Biochemist: The target is a bacterial DUF5348 domain-containing protein: MQPLLQPLRIPAGWLVQYNNGLYEIDPNPELVPEADGWWIFKEDMLTLWHERHNRLLDVGWYPEGNLEEGHYGLVMYEGDFTGELLYEFKTRDRTVLVAEIERLLWEVSCT

The starting binder is a nanobody, numbered sequentially along its chain: QVQLQESGGGLVQAGGSLRLSCAASGSFSGRTITGWYRQAPGKQRELLASIIPRMPPKYADSVKDRFTISRDNAKNTVYLQINSLKPEDTAVYYCNSIRVGSYGIKEEYWGQGTQVTVSS

Predicted complex (target, then binder):
């Protein structure tokens, strides 16, 4: 049974380039079997692109599959992955991550 | 460790076309940037085209109406179709592969290059 994707409030202007890896599951080793960490907590979680401002927001879990010691990585680039790294944030807390994602999305949309 | 091997270069008359290939020894991941560059004698290496994860392909303005990049992940191969060739396109053409890792860390690999020579 595949877990549900994390709901996000995405303001206008952002395009969803990939949203097939950020699940509504906390990274709790006592609740998530170790065998499931490799497919639930992956580097490829969420990628959004704001065309007008040319900003790429990307989320992944690092190191991939390492539920015990990994973390969500949230980054913002100018343009795409080859551009300037404008922002970097890491956390193990999914609620903190979602808040920070939505804050950044709104900030770019209001600029 | 990824090894890249270009092929498909050669001598062609102006106005002609070539299809360059870049075979990789390993699979391209969803976080792999692949691209084509060229370097003419006495000039700096320039980016021509790239396939960037989750994004449309990018092209240098000088070639965007004549060159097309593509990738066949099943064959671990990146292609560059180069049309309407001009003598100033004469150069060694290189492919590269960049792995985007955690915290923006990148591993970068280059092929050995393939010569393209355009006669007038």
């Amino acid at each position: 049974m595949q877990p549900l994707l994390q709901p996000l409030r995405i303001p206008a202007g952002w395009l969803v380039q990939y949203n097939n890896g950020l699940y509504e599951i906390d990274p709790n080793p006592e609740l998530v079997p170790e065998a499931d960490g490799w497919w639930i907590f992956k580097e490829d979680m969420l990628t959004l692109w704001h065309e007008r401002h040319n900003r790429l927001l990307d989320v992944g879990w690092y190191p991939e599959g390492n539920l015990e010691e990994g973390h969500y990585g949230l980054v913002m680039y100018e343009g795409d992955f080859t551009g300037e790294l404008l922002y970097e944030f890491k956390t193990r807390d999914r609620t903190v991550l979602v808040a920070e994602i939505e804050r950044l999305l709104w900030e770019v949309s209001c600029t | 460790q990824v090894q890249l091997q270009e092929s498909g270069g050669g001598l062609v008359q102006a106005g002609g076309s070539l299809r360059l290939s870049c075979a990789a020894s390993g699979s391209f991941s969803g976080r792999t940037i692949t691209g084509w560059y060229r370097q003419a004698p006495g000039k700096q290496r320039e980016l021509l085209a790239s396939i960037i994860p989750r994004m449309p392909p990018k092209y240098a303005d000088s070639v965007k109406d004549r060159f097309t990049i593509s990738r066949d992940n099943a064959k671990n191969t990146v292609y560059l179709q180069i049309n309407s060739l001009k003598p100033e396109d004469t150069a060694v053409y290189y492919c590269n592969s960049i792995r985007v890792g955690s915290y923006g860390i990148k591993e970068e690999y280059w092929g050995q290059g393939t010569q393209v020579t355009v006669s007038s």

Where do they meet?

Structural biologist: On the target's strands, around Gln17, Trp49, Asp58 and Tyr62, and on loops carrying Glu43, Asp44, Asp80 and Phe81. The site mixes acidic and aromatic side chains. Every structure and effect here is a prediction, with no binding measurements behind it. Each mutant is compared with the parent sequence, the best nanobody so far.

Biochemist: What happens with arginine 31 to serine and tyrosine 103 to valine?

Structural biologist: Arg31, in CDR1, forms salt bridges with the target's Asp44 and Asp58 and hydrogen-bonds to Tyr62. Tyr103, in CDR3, lies against the target's His71, Glu88 and Lys90. The mutant ranks far worse and has no reliable placement. Losing a positive charge among those acids is a plausible cause, though either change could matter.

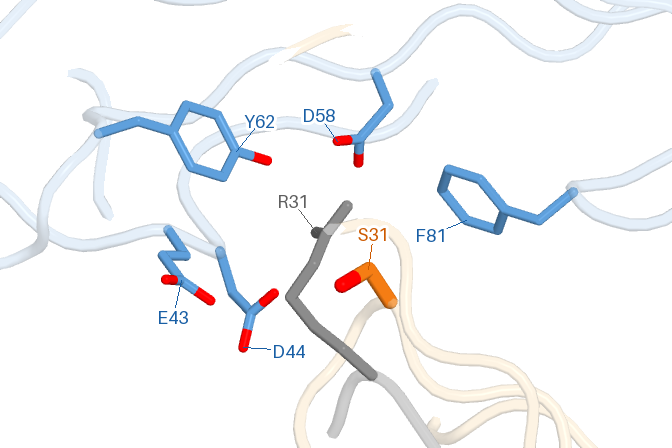
Arginine 31 to serine near target Glu43, Asp44 and Asp58, with the old side chain gray, the new one orange and target residues blue. Throughout, dashed lines are the polar contacts of just the one model drawn; some don't hold up in repeat predictions, and the text doesn't count them.

Biochemist: And isoleucine 33 to valine with arginine 99 to glycine?

Structural biologist: Ile33, in CDR1, rests on target Phe81 and Thr82, while Arg99, in CDR3, pairs with target Glu43. Predicted binding is much weaker, and the docking is uncertain. Valine is a modest trim, so I suspect glycine, which removes a charge and may loosen the loop.

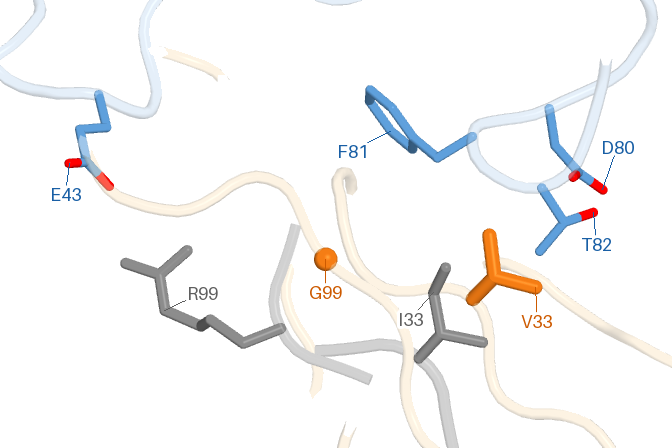
Isoleucine 33 to valine and arginine 99 to glycine, with target Glu43, Phe81 and Thr82.

Biochemist: What about arginine 31 to tyrosine and serine 102 to phenylalanine?

Structural biologist: Arg31 has those salt bridges, and Ser102, in CDR3, touches target Tyr62. The calculation strongly disfavors this pair and finds no convincing complex. Tyrosine cannot replace the charge, and two new rings may crowd the site.

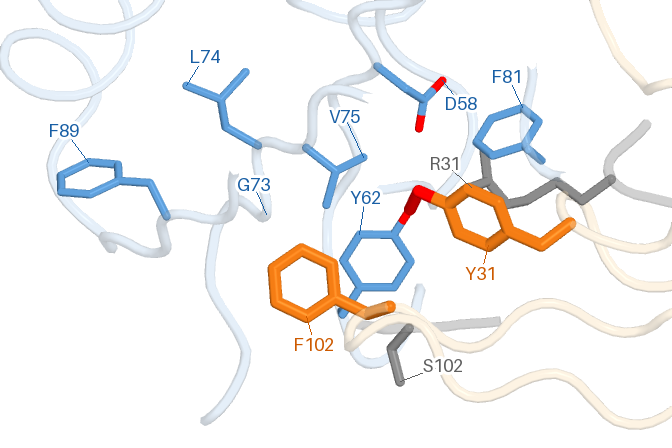
Arginine 31 to tyrosine and serine 102 to phenylalanine, near target Asp58, Tyr62 and Phe81.

Biochemist: How does arginine 54 to isoleucine do with tyrosine 103 to tryptophan?

Structural biologist: Arg54, in CDR2, contacts target Gln17, Tyr18 and Thr47 and forms a salt bridge with Asp44. Tyr103 hydrogen-bonds to target His71. This is a poorer predicted binder, without a trustworthy pose. Isoleucine may suit that polar patch badly, but tryptophan's bulk could also contribute.

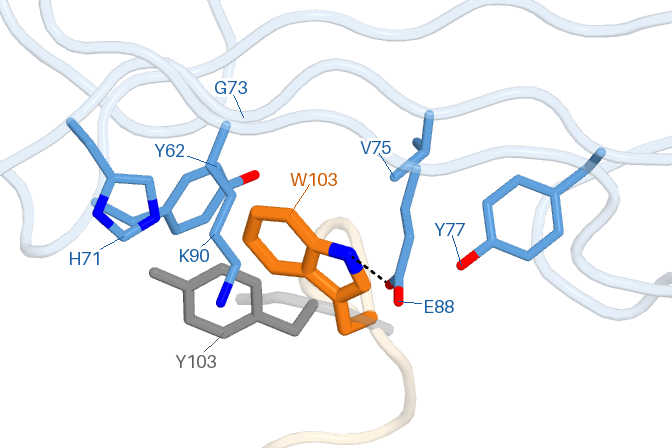
Tyrosine 103 to tryptophan, with target His71, Glu88 and Lys90.

Biochemist: Take isoleucine 52 to alanine and tyrosine 103 to phenylalanine.

Structural biologist: Ile52, in CDR2, sits against target Asp80 and Thr82, and Tyr103 has its bond to His71. Predicted affinity falls sharply, and no clear arrangement emerges. One change removes packing surface and the other a hydroxyl; I cannot separate their costs.

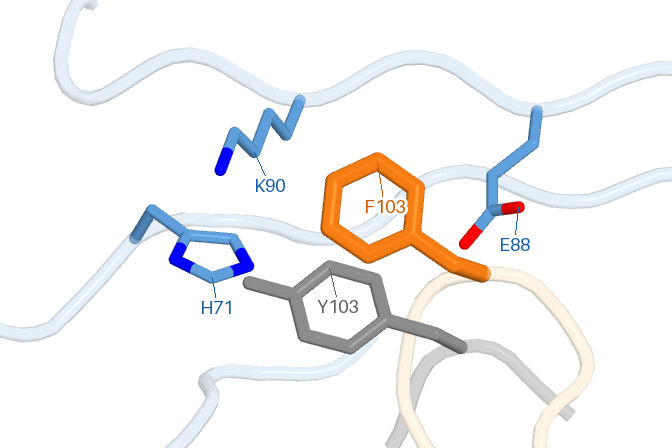
Tyrosine 103 to phenylalanine beside target His71, Glu88 and Lys90.

Biochemist: What of arginine 54 to serine with lysine 106 to tyrosine?

Structural biologist: Arg54 pairs with target Asp44, and Lys106, in CDR3, hydrogen-bonds to the backbone of target Phe81. The mutant ranks much worse, with its position unresolved. Giving up two positive charges probably hurts against this acidic surface.

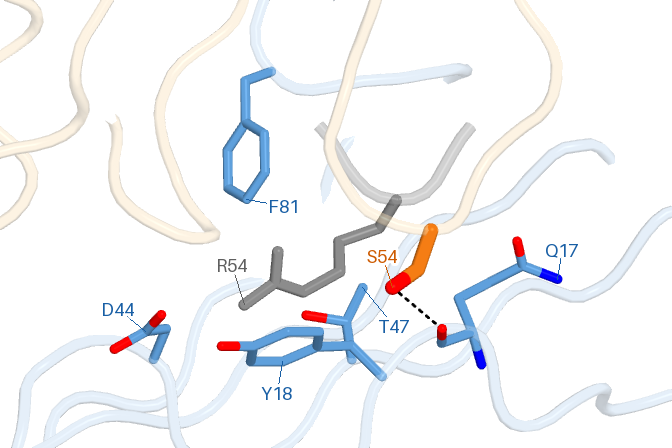
Arginine 54 to serine, with target Gln17, Tyr18, Asp44 and Thr47.

Biochemist: Suppose arginine 31 to tyrosine comes with serine 102 to threonine?

Structural biologist: The original residues both touch target Tyr62, and Arg31 also bridges the aspartates. Predicted binding is far weaker, with no dependable pose. Even a mild change at 102 gives this result, which points toward Tyr31 without isolating it.

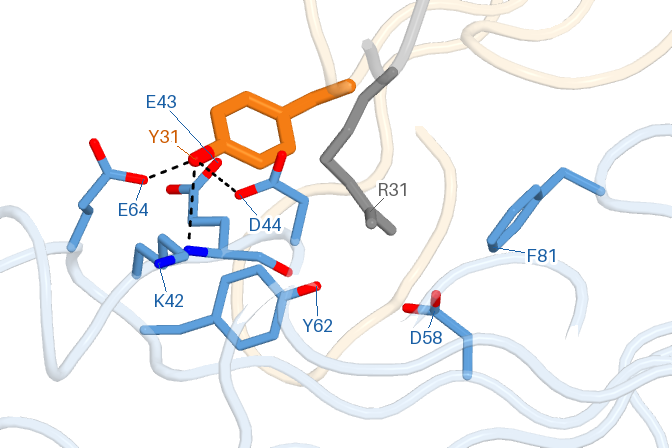
Arginine 31 to tyrosine among target Glu43, Asp44, Asp58 and Tyr62.

Biochemist: And lysine 58 to tyrosine with glycine 104 to valine?

Structural biologist: The nanobody's Lys58, in CDR2, forms a salt bridge with target Asp80, while Gly104, in CDR3, only grazes target Tyr77. These changes are heavily disfavored by the calculation, which cannot place the mutant with confidence. The charge pair is necessarily lost, and valine may restrict the loop's backbone.

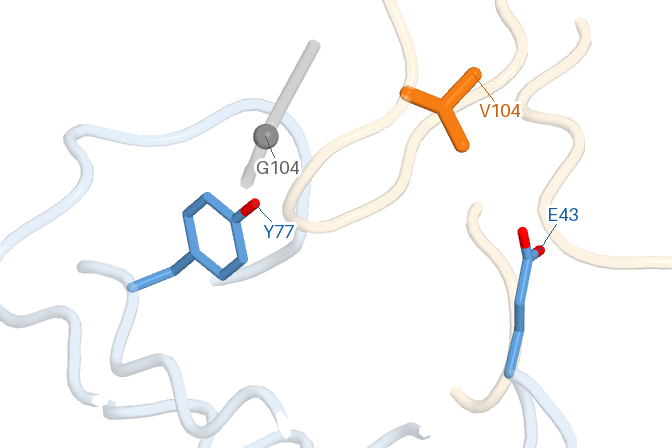
Glycine 104 to valine, laid onto the parent's pose, with target Glu43 and Tyr77.

Biochemist: What comes of glycine 30 to histidine and methionine 55 to leucine?

Structural biologist: Gly30, in CDR1, hardly reaches target Asp44. Met55, in CDR2, lies on target Trp49 and Asp80. Predicted affinity rises, and this becomes the parent sequence. The pose shifts: His30 contacts target Gln17, Tyr18 and Asp44, hydrogen-bonding to Thr47 and, through backbone, to Gln17. Leu55 rests on Gln17 and Trp49. Histidine appears to fill a polar patch that Arg54 partly vacates, though leucine may share the credit.

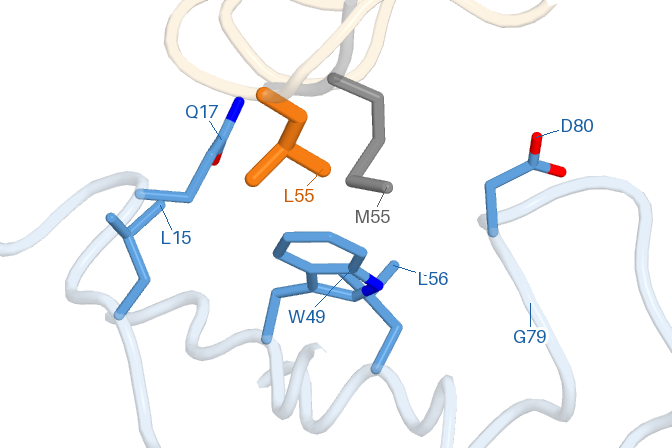
Methionine 55 to leucine, with target Gln17, Trp49 and Asp80.

Biochemist: From there, how about histidine 30 to phenylalanine and arginine 54 to glycine?

Structural biologist: His30 has the bonds just described, and Arg54 now hydrogen-bonds to the backbone of target Val16 and Gln17. The result is a far poorer predicted binder with no settled pose. Neither replacement offers a hydrogen-bonding side chain, which this strand edge seems to want.

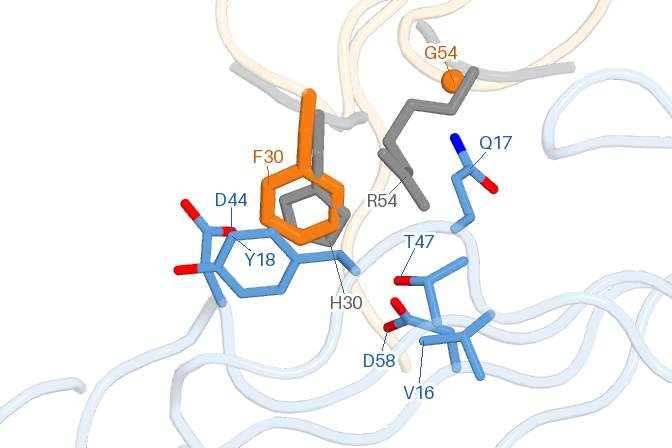
Histidine 30 to phenylalanine and arginine 54 to glycine, near target Val16, Gln17 and Thr47.

Biochemist: Consider leucine 55 to tyrosine with lysine 58 to arginine.

Structural biologist: Leu55 contacts target Gln17 and Trp49, and Lys58 still pairs with target Asp80. Predicted affinity falls steeply, and the placement is doubtful. Arginine keeps the charge, so size or shape at either position is the likelier problem.

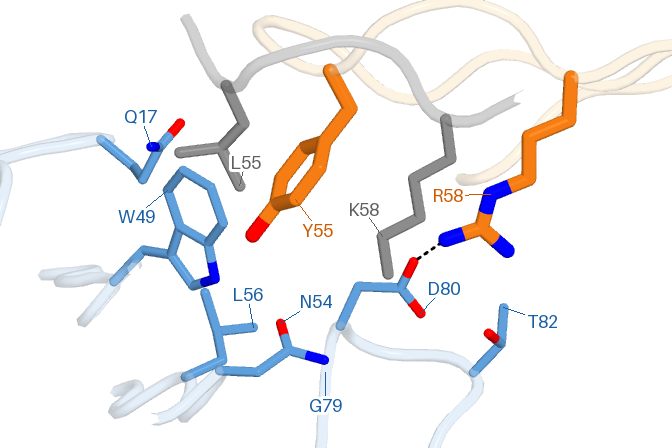
Leucine 55 to tyrosine and lysine 58 to arginine, with target Gln17, Trp49 and Asp80.

Biochemist: What about arginine 31 to glycine and glycine 101 to tyrosine?

Structural biologist: In this parent, Arg31 engages target Asp58, Tyr62, Phe81 and the Glu43 backbone. Gly101, in CDR3, has no consistent contact. The mutant ranks far worse and yields no credible complex. Position 31 again loses its charge, although a ring at 101 might also disturb the loop.

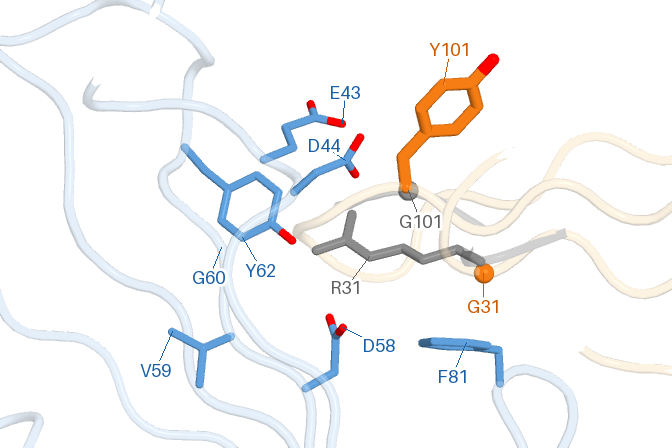
Arginine 31 to glycine and glycine 101 to tyrosine, laid onto the parent's pose, near target Asp58, Tyr62 and Phe81.

Biochemist: And arginine 99 to proline with tyrosine 103 to aspartate?

Structural biologist: Arg99 now just brushes target Glu43, while Tyr103 spreads over target Tyr62, Gly73, Val75, Glu88 and Lys90. The calculation strongly disfavors the mutant. The pose moves, Pro99 makes no lasting contact, Asp103 scarcely meets the target, and His30 leaves target Gln17 and Tyr18. Proline may reshape CDR3, while aspartate sacrifices ring packing and brings negative charge near Glu88.

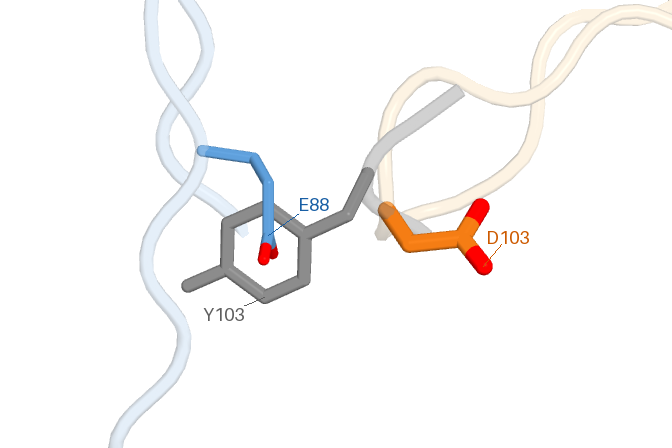
Tyrosine 103 to aspartate near target Glu88, with the old binder laid onto the new pose.

Biochemist: How does arginine 31 to lysine fare with isoleucine 33 to valine?

Structural biologist: Arg31 pairs with target Asp58, and Ile33 now touches target Asp80 and Thr82. Predicted binding is stronger, so both changes enter the parent sequence. Lys31 forms salt bridges with target Asp44 and Asp58, and Val33 adds contact with Phe81. The nanobody's Lys58 also gains a hydrogen bond to target Thr82. Keeping the positive charge probably matters. Valine's acceptance here supports blaming Gly99 earlier, though the parent differs.

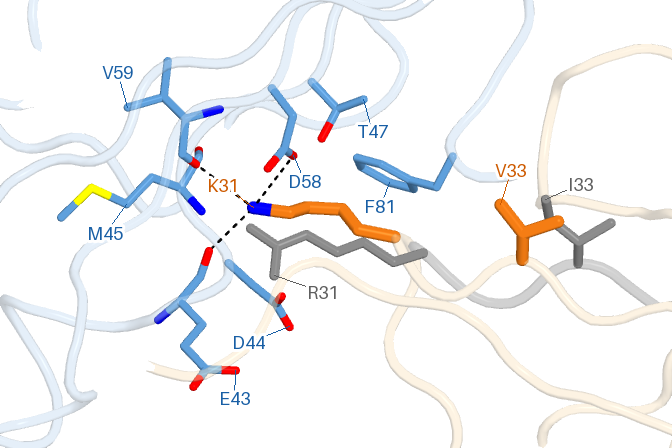
Arginine 31 to lysine and isoleucine 33 to valine, with target Asp44, Asp58 and Phe81.

Biochemist: What happens with lysine 58 to threonine and isoleucine 98 to alanine?

Structural biologist: Lys58 holds target Asp80 and Thr82, and Ile98, in CDR3, leans on target Phe81 and Thr82. This pair makes a much poorer predicted binder. Thr58 barely reaches Asp80, and Ala98 only skims Phe81. Both seem too short to grip that target loop.

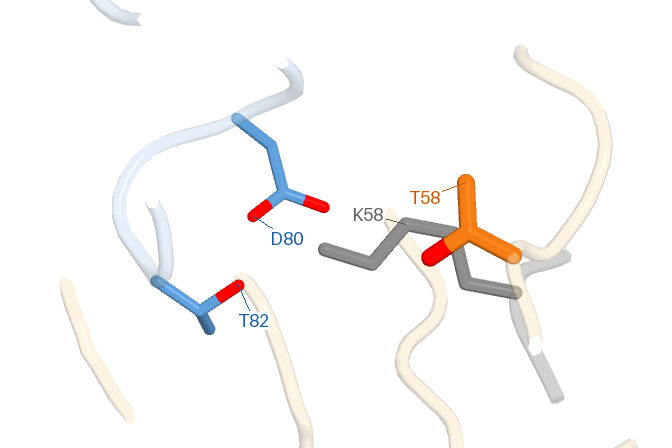
Lysine 58 to threonine beside target Asp80 and Thr82.

Biochemist: And isoleucine 52 to leucine with serine 102 to aspartate?

Structural biologist: Ile52 now makes only glancing contact with target Gln17 and Leu56, as Ser102 does with target Glu43 and Tyr62. The calculation favors this mutant, and both changes are kept. Leu52 packs against target Leu56 and Phe81, while Asp102 lies on Tyr62 and hydrogen-bonds to His71. Some contacts go, including Ile98's with target Phe81. Leucine's branching may fit the hydrophobic patch better, and aspartate finds a polar partner; either could explain the gain.

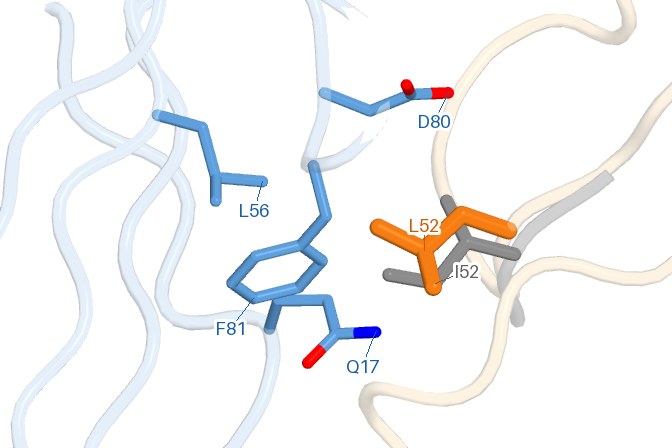
Isoleucine 52 to leucine, with target Gln17, Leu56, Asp80 and Phe81.

Biochemist: Which design is best overall?

Structural biologist: That one, carrying His30, Lys31, Val33, Leu52, Leu55 and Asp102. It ranks far better than the start, and its predicted interface is confident: QVQLQESGGGLVQAGGSLRLSCAASGSFSHKTVTGWYRQAPGKQRELLASILPRLPPKYADSVKDRFTISRDNAKNTVYLQINSLKPEDTAVYYCNSIRVGDYGIKEEYWGQGTQVTVSS

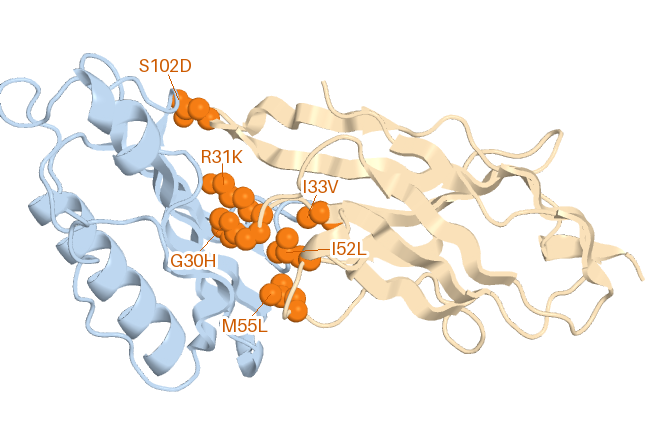
The final complex, with the target pale blue, the binder pale orange and side chains that differ from the start as orange spheres.

Biochemist: So what does this target want from a binder?

Structural biologist: The predictions favor positive side chains facing its acids: Lys31 at target Asp58, Lys58 at Asp80, and Arg99 at Glu43 and Asp44. They favor hydrogen bonding from His30 and Arg54 around target Val16, Gln17 and Thr47. Medium-sized aliphatic residues suit the hydrophobic patches, with the binder's Val33, Leu52 and Val100 on target Phe81, and Leu55 on Trp49. In CDR3, Asp102 meets target His71, and Tyr103 meets Lys90.

Since every change comes paired, individual preferences remain inferences. Still, the predictions argue against removing the charge at binder positions 31, 58 or 99, shortening Arg54, replacing Tyr103, or adding bulky rings at 31, 55 or 102.